The binder covers a strand near the start of the target chain and the helix beside it, a surface where hydrophobic patches alternate with arginines. The target is an ATP-binding protein from Longispora, possibly just one domain of it, and the binder is an 86-residue miniprotein. All structures and effects on binding here are computed predictions, not measurements.

Target sequence: MPTVRLRFSPSPAHVRTARLVAAACGRRAGVAVGRLDELKLAVGEACGRAMARHQRAGLAELILLELTDDEGFEARVFDYAPAEPSSTELGDSEETVVAEAGIALLAESADVLKVISGPDGIGSQVSLWWPTEG

Starting binder: RIRRFPPGEVLPLIIELEDSDGNVEWVELPVTGVEDVEDDDDGDPVQRFYLEDGRTVYLYLPDDDDDNPSRFIRLYDDDGEYRLRR

This is the structural model for those sequences.
């Protein structure tokens, strides 16, 4: 499939659109039909996290969802919010284990989950991956 | 059914498609409201976007349409298919 990028304002309405687009792309890429509900849920939660981070920081900047099918199906959600004080204590930023318990629970919905901090702790990326058939 | 942004509020949504040759098509939707619409054919999800200029654009996401594999994300308005820009 083509690489699909959605850039959207931090709004629940656009998060809903993003999860629907991701499911259509996942199906096109060959993600098993029985996994598509999990895919929708995981992308929705990742986009919801990005939205919440922008809203807490007062940012109207657009969130980016990028969908690719190179060697499986990958959804990457980029936010641009500054590092959060309680979740970015010294030495604990890459894993974000405690502050990201909701994301960790959704790791069971994707075969791979990564959470990556942006440069200088500004922004973050959630990467979700599923195998494809064919 | 969901709705509505506060009056005067515009929340952009940009959709970009890049093919394997690097050709990019895109659309920017200055959205002022979103409504879920029931597709009465196959239950494919459809969303209606209300735009800042008063137009509406429908987003159609067919779940397994193999007869048009390059067009699985479709946009249309009252005049027909809504074409992405280059």
């Amino acid at each position: 499939m083509p690489t699909v990028r959605l850039r959207f304002s931090p709004s629940p309405a656009h998060v809903r659109t993003a999860r629907l687009v991701a499911a259509a792309c996942g199906r096109r890429a060959g993600v098993a039909v029985g996994r598509l509900d999990e895919l929708k849920l995981a992308v929705g939660e990742a986009c919801g996290r990005a939205m919440a981070r922008h809203q807490r920081a007062g940012l109207a900047e657009l969130i980016l969802l990028e969908l690719t099918d190179d060697e499986g199906f990958e959804a990457r959600v980029f936010d641009y919010a500054p590092a959060e004080p309680s979740s970015t204590e010294l030495g604990d930023s890459e894993e974000t284990v405690v502050a990201e318990a909701g994301i960790a629970l959704l790791a069971e919905s994707a075969d791979v989950l990564k959470v990556i901090s942006g440069p200088d702790g500004i922004g973050s990326q959630v990467s979700l991956w599923w195998p494809t058939e064919g | 059914r969901i709705r509505r942004f506060p009056p005067g509020e515009v929340l952009p949504l940009i959709i970009e498609l890049e093919d394997s040759d690097g050709n990019v098509e895109w659309v920017e939707l200055p959205v002022t409201g979103v409504e879920d619409v029931e597709d009465d054919d196959d239950g494919d999800p459809v969303q209606r976007f209300y735009l800042e200029d008063g137009r509406t654009v429908y987003l159609y996401l067919p779940d397994d349409d193999d007869d048009n594999p390059s067009r699985f994300i479709r946009l249309y308005d009252d005049d027909g298919e809504y074409r992405l820009r280059r």

The binder's second strand pairs with the target strand from Thr3 to Ser9, while its neighbouring strands and loops lie against the helix from Ala13 to Arg28. Each variant is made from the best design so far and compared with it.

## Variant 1

Q: Should I expect I14L, D36E and L61M to leave binding intact, or change it?

A: Change it for the worse, the prediction says. Binder Leu14 keeps its backbone hydrogen bond to target Arg7, but loses isoleucine's packing on Arg7 and Leu62. Binder Glu36 still forms a salt bridge with target Arg16 without packing against it. Met61 covers the same helix patch as leucine, so the lost packing elsewhere may matter more.

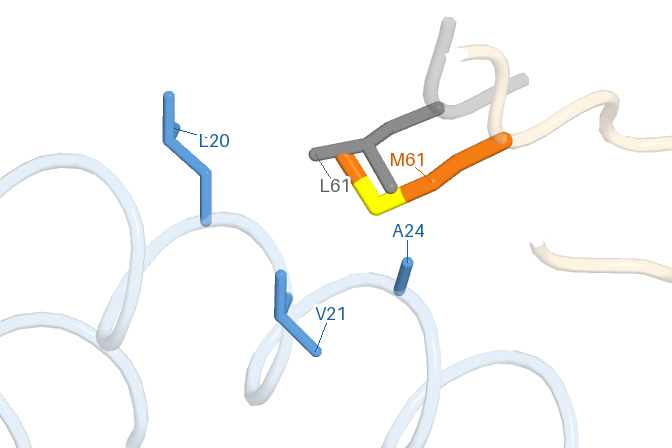
L61M beside target Leu20, Val21 and Ala24, with the old side chain gray, the new one orange and target residues blue. Here and below, any dashes link polar atoms that lie close in one sampled model; the text counts only contacts that most of the models share.

## Variant 2

Q: What's the predicted effect of L13I, E18D and L59V?

A: Negative. Binder Ile13 packs on target Phe8, His14 and Thr17, which leucine only grazed, and binder Asp18 keeps glutamate's bonds. However, the smaller Val59 withdraws from the target helix, and packing on target Leu20 and Val4 thins elsewhere. A local gain need not improve the whole interface.

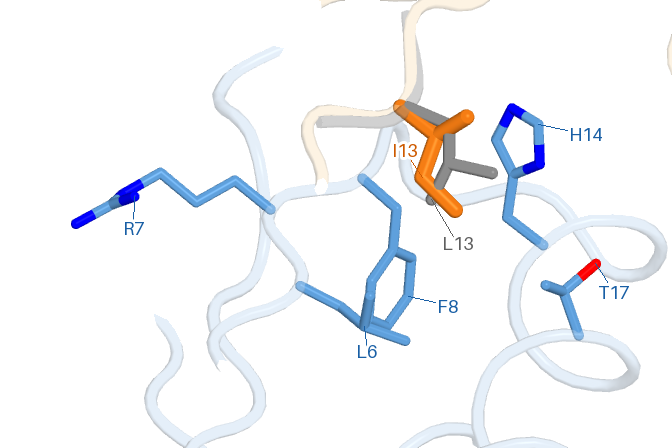
L13I near target Phe8, His14 and Thr17.

## Variant 3

Q: Would P12T, E16R and F72Y be a step backward?

A: Yes, predicted binding worsens and the pose shifts. The backbone bond from binder position 12 moves from target Ser9 to Arg7. Binder Arg16 gives up glutamate's salt bridges to target Arg5 and Arg7, which may now repel it. Binder Tyr72 leaves target Met1, Pro2 and Cys25, packing on Arg27 and Arg28.

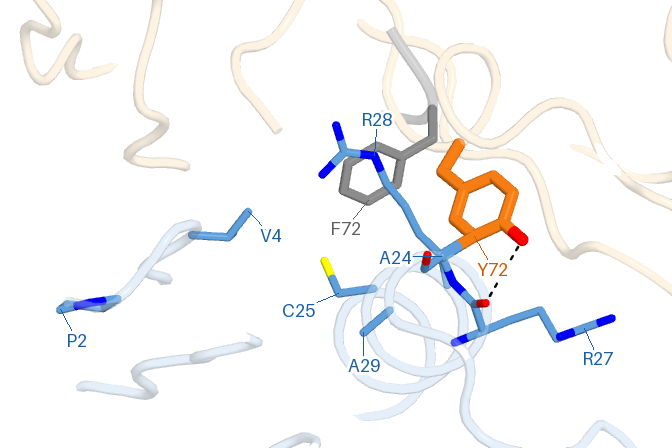
F72Y near target Pro2, Cys25, Arg27 and Arg28.

## Variant 4

Q: Do L17Q, D36G and R71K favour binding or disfavour it?

A: They are predicted to disfavour it. Polar Gln17 loses the binder's hydrophobic contact with target Val4, and Gly36 has no side chain to offer target Arg16. Either loss could be responsible, while binder position 71 makes no lasting contact before or after.

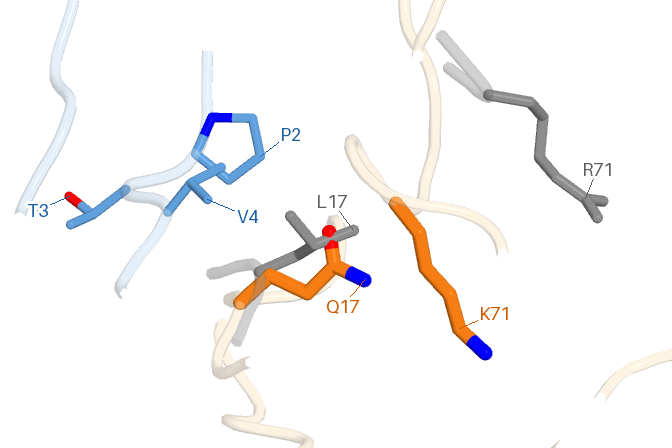
L17Q and R71K with target Pro2, Thr3 and Val4.

## Variant 5

Q: Should I expect P12H, L13E and Q47N to preserve binding, or change it?

A: Change it, much for the worse: the prediction finds no reliable pose. Previously, binder Pro12 paired with target Ser9, Leu13 lay near target Phe8, and Gln47 hydrogen-bonded to target Thr17. A charge in a partly hydrophobic spot or a shorter amide could hurt, but there are no new contacts to judge by.

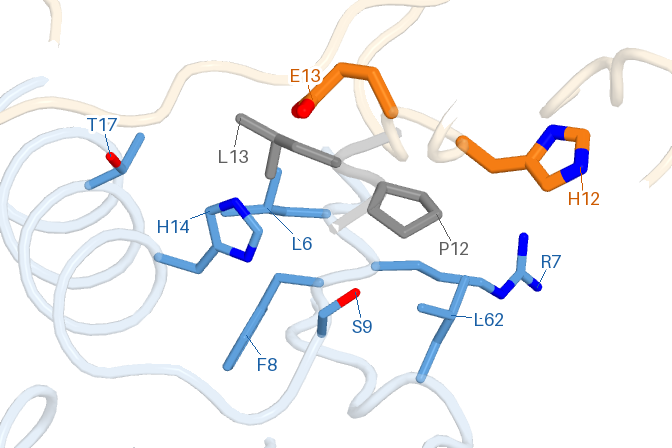
P12H and L13E with target Phe8, Ser9, His14 and Thr17.

## Variant 6

Q: What's the computed effect of R3H, P45L and P62L?

A: Positive, and all three carry forward. Binder His3 packs on target Ala13, where arginine made no lasting contact. Position 45 lets go of target Leu20, but binder Val46 takes over, and the binder's new Leu62 brushes target Arg27 and Arg28. Removing a positive charge may suit this arginine-rich surface, though no substitution can be credited alone.

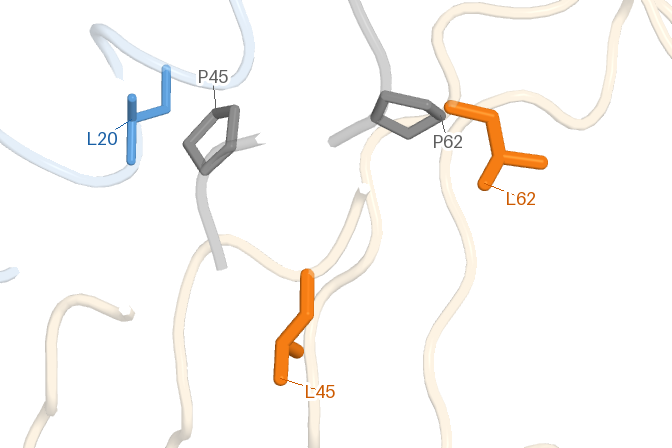
P62L and P45L with target Leu20.

## Variant 7

Q: Would E16S be a step backward?

A: No, more like standing still in the prediction, so Glu16 stays. Binder Ser16 loses the salt bridges to target Arg5 and Arg7 but keeps its backbone bond to Arg5. Strand pairing seems to matter more here than the charge pairs, perhaps because water competes for exposed charges.

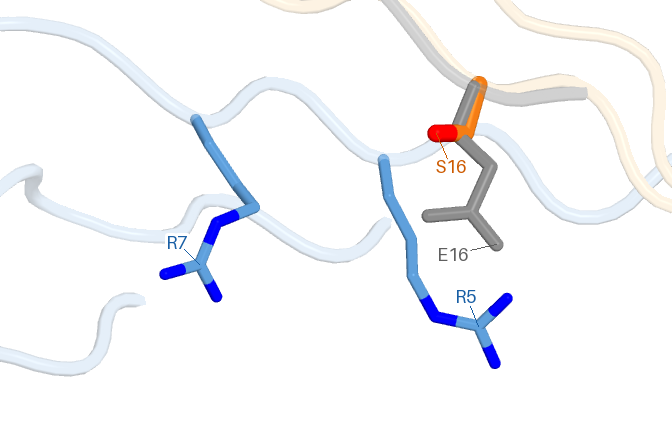
E16S beside target Arg5 and Arg7.

## Variant 8

Q: Do H3E, L11K and V31T favour binding or disfavour it?

A: They favour predicted binding, and this becomes the best design so far. Binder Glu3 trades packing on target Ala13 for a salt bridge with Arg16. Binder Lys11 still packs on target Ser9 but loses a backbone bond to His14, while the hydroxyl-bearing Thr31 hydrogen-bonds to that histidine where valine only packed. These polar partners plausibly suit the start of the helix.

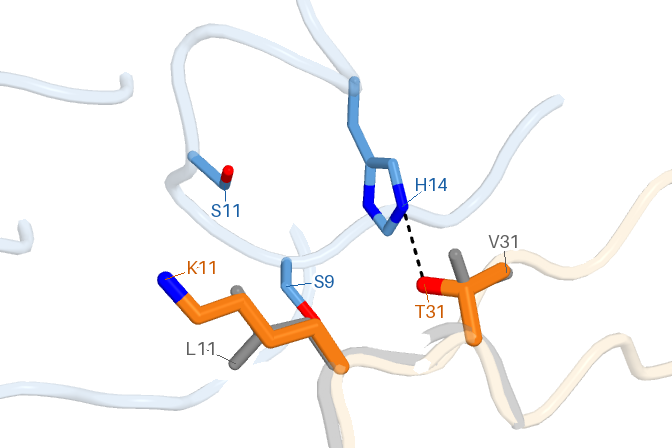
L11K and V31T near target Ser9, Ser11 and His14.

## Variant 9

Q: Should I expect E16D to leave binding intact, or change it?

A: Leave it about intact, as modelled, and the substitution is not kept. The binder's shorter Asp16 loses the salt bridge and packing with target Arg5, yet the backbone bond survives, just as it does with serine.

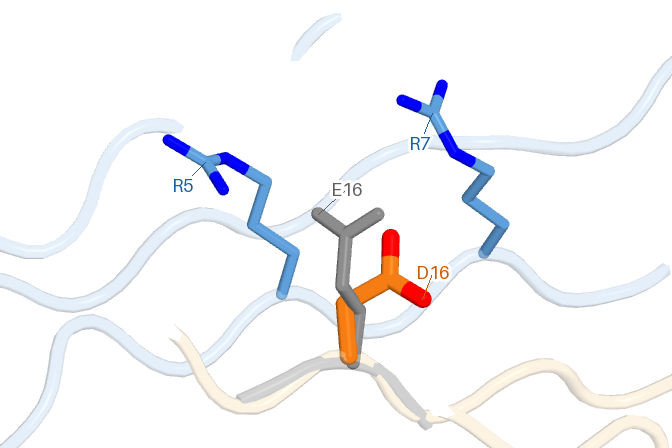
E16D beside target Arg5 and Arg7.

## Variant 10

Q: What's the predicted effect of F5H, I15V and F72Y?

A: Negative. Binder His5 loses phenylalanine's packing on target Ala13, although Val15 still reaches target Leu6. Binder Tyr72 holds target Ala24, Cys25 and Arg28 but loses Met1. All three substitutions make the binder less hydrophobic, which may be the shared cost.

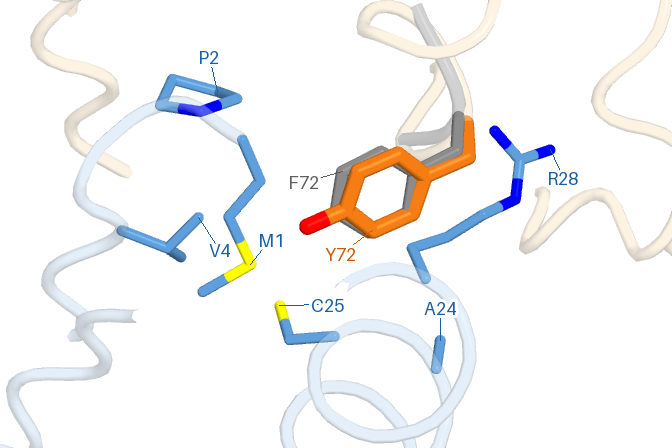
F72Y near target Met1, Ala24, Cys25 and Arg28.

## Variant 11

Q: Would L61D be a step backward?

A: Yes, predicted binding worsens sharply. Binder Leu61 covers target Leu20, Val21 and Ala24, whereas aspartate abandons them for a salt bridge with Arg27. Contacts along the paired strand also fall away. This lone substitution suggests that a charge pair cannot replace hydrophobic cover here.

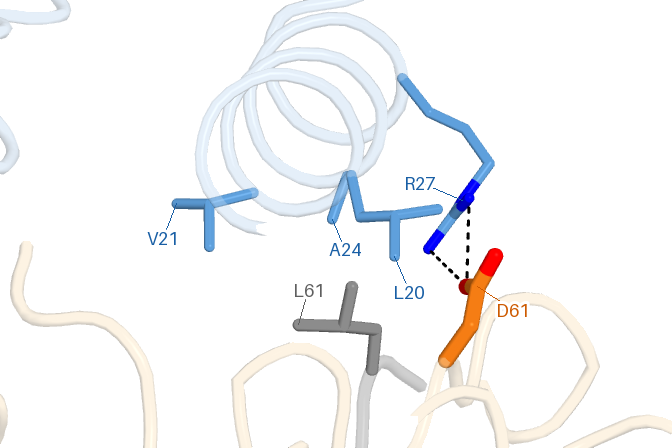
L61D near target Leu20, Val21, Ala24 and Arg27.

## Variant 12

Q: Do K11L, P12V and D65E favour binding or disfavour it?

A: They strongly disfavour it in the prediction, and the pose is different. Binder Leu11 leaves target Ser9 for Leu6, Phe8, His14 and Thr17, while binder Glu65 loses aspartate's faint contact with target Arg28. Binder Val12 bonds to target Arg7 instead of Ser9, as threonine did. Since earlier designs accommodate Leu11, losing the proline is the likelier reason the strand slips.

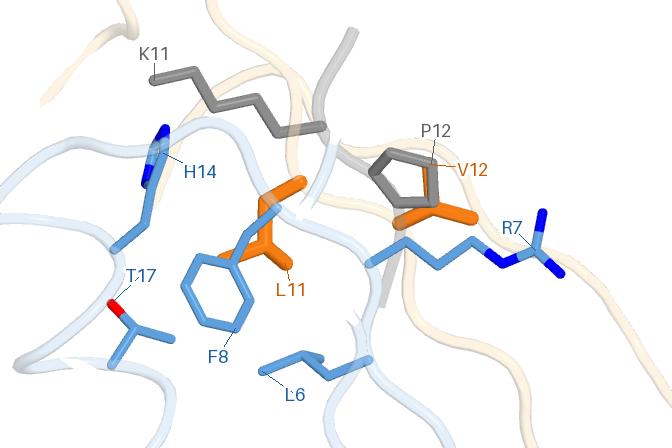
K11L and P12V near target Leu6, Arg7, Phe8 and His14, with the old binder laid onto the new pose.

## Variant 13

Q: Should I expect L13Y, E18P and P69L to leave binding intact, or change it?

A: Change it, with a large predicted loss. Binder Tyr13 extends its packing beyond target Phe8 and hydrogen-bonds to the helix backbone. But binder Pro18, lacking both a backbone NH and a charge, loses the bond to target Thr3 and the salt bridge to Arg5, probably fraying the strand pairing. Binder position 69 only skims target Arg28 either way.

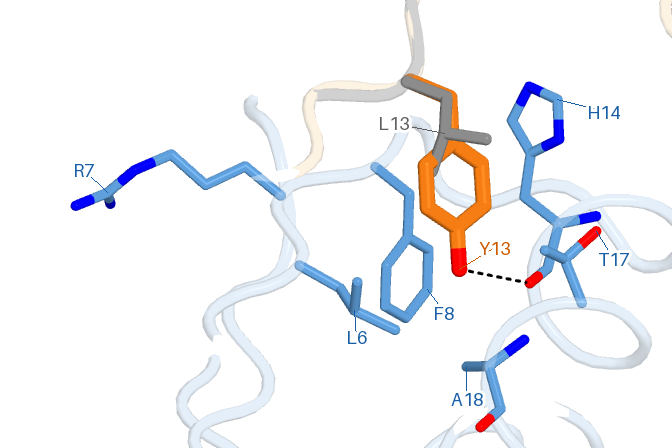
L13Y among target Leu6, Phe8, His14, Thr17 and Ala18.

## Variant 14

Q: What's the modelled effect of V34L, D63E and P69N?

A: Negative, and strongly so. Binder Leu34 still packs on target Ala13, Glu63 turns packing on target Arg27 into a salt bridge, and Asn69 also meets that arginine. Yet the pose shifts, and packing on target Val4, Arg7 and Leu62 is lost. The longer side chains may displace the binder, but the local contacts do not settle it.

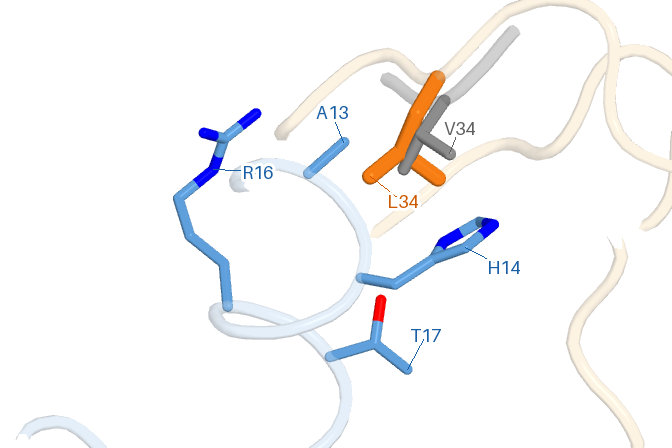
V34L near target Ala13, His14, Arg16 and Thr17.

## Variant 15

Q: Would E3Q, F5T and V34F be a step backward?

A: Yes, a big one for predicted binding. Neutral Gln3 loses the binder's salt bridge to target Arg16, and Thr5 no longer reaches target Ala13. Binder Phe34 packs on both those residues, but the pose shifts, as it did with Leu34. Anything larger than valine may be too bulky there.

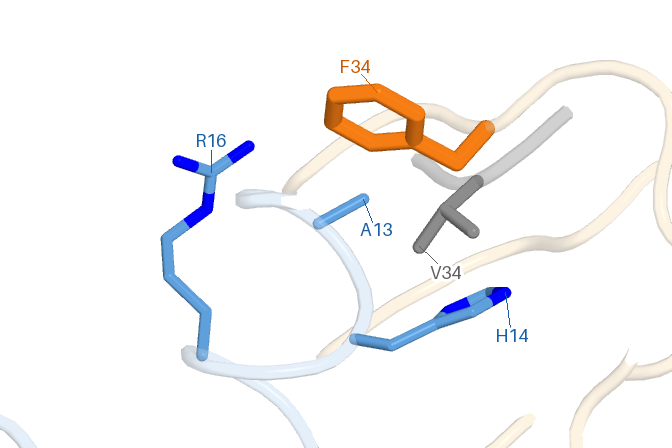
V34F near target Ala13, His14 and Arg16.

## Variant 16

Q: Do E3A, I15R and L59R favour binding or disfavour it?

A: They heavily disfavour predicted binding, leaving no trustworthy pose. Alanine removes the binder acid that paired with target Arg16. The arginines replace side chains that faced target Leu6 and lay near Thr17 and Val21, probably forcing charge into a largely hydrophobic seam.

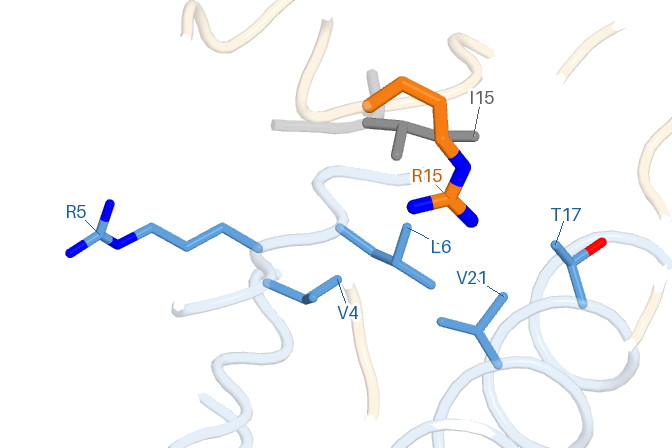
I15R near target Val4, Leu6 and Val21, with the variant laid onto the earlier design's pose.

## Variant 17

Q: Should I expect L59F to leave binding intact, or change it?

A: Change it, greatly for the worse in the prediction. Binder Leu59 only grazes target Thr17 and Val21. Phenylalanine packs on Val21, but the binder loses packing on target Val4, Arg7 and Ser9. The ring may act as a wedge, so a light contact need not mean spare room.

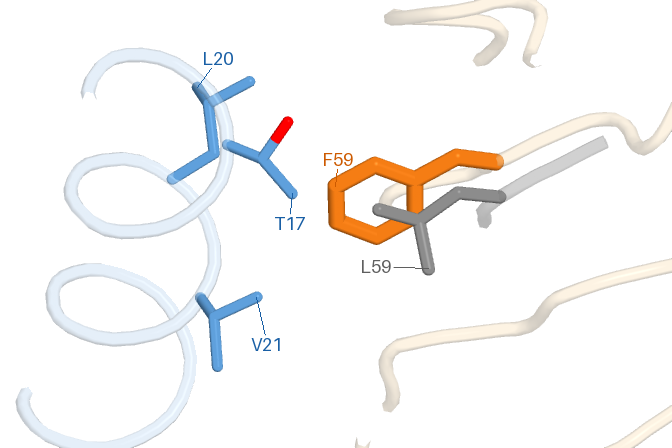
L59F near target Thr17, Leu20 and Val21.

## Variant 18

Q: What's the predicted effect of D67P?

A: Positive, and it is kept. Binder Asp67 has no lasting target contact, and proline only brushes target Pro2 and Arg28. Elsewhere, binder Glu18 and Ser20 gain packing on target Thr3 and Pro2, though binder Phe72 loses target Met1. Proline may stiffen the loop helpfully, since its own contacts explain little.

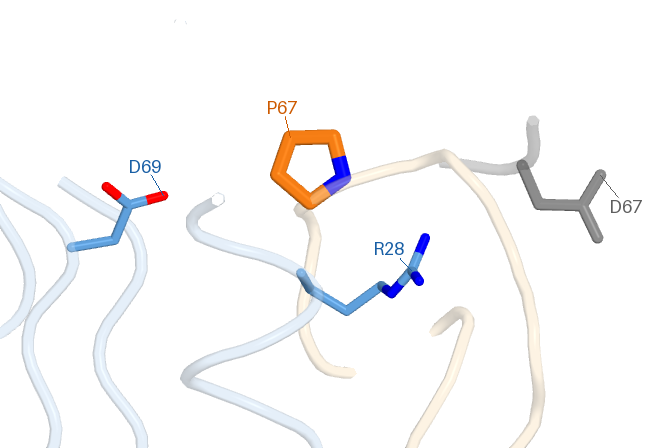
D67P with target Arg28 and Asp69, with the old binder laid onto the new pose.

## What this target wants

The best design overall carries R3E, L11K, V31T, P45L, P62L and D67P. Its interface is confidently modelled, and its predicted binding is far better than the starting binder's.

Final binder: RIERFPPGEVKPLIIELEDSDGNVEWVELPTTGVEDVEDDDDGDLVQRFYLEDGRTVYLYLLDDDDPNPSRFIRLYDDDGEYRLRR

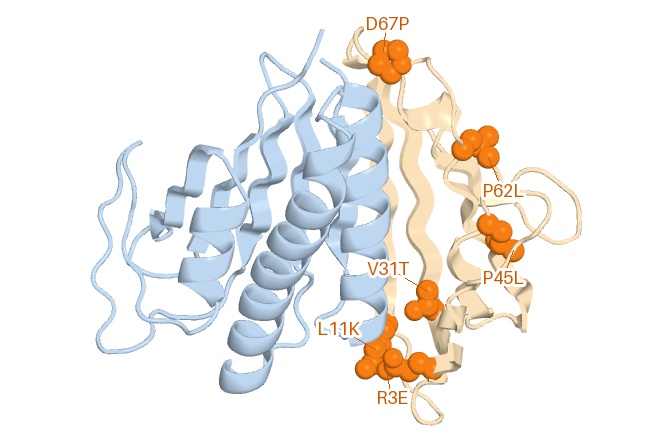
The whole final complex, with the target pale blue, the binder pale orange and side chains that differ from the start as orange spheres.

The predictions favour backbone pairing from binder positions 12, 14, 16 and 18 to target Ser9, Arg7, Arg5 and Thr3. Proline suits position 12, while position 16 tolerates serine or aspartate. Hydrophobic binder residues complete the seam: Ile15 on target Leu6, Leu17 and Ile73 on target Val4, and Ile14 on target Arg7 and Leu62.

Along the helix, they favour leucine at binder position 61, over target Leu20 and Ala24, with binder Phe5 and Val34 on target Ala13 and binder Phe72 by target Cys25. Binder Thr31 and Gln47 supply hydrogen bonds to target His14 and Thr17. Acids at binder positions 3 and 36 meet target Arg16, and those at 63 and 65 meet the arginines at the helix's far end.

The clearest things to avoid are aspartate at binder position 61 and phenylalanine at 59. Combined substitutions also warn, less certainly, against bulk at 34, charge at 13 or 15, proline at 18 and replacing Pro12. New contacts tend not to improve predicted binding when they cost the binder its fit along the target strand.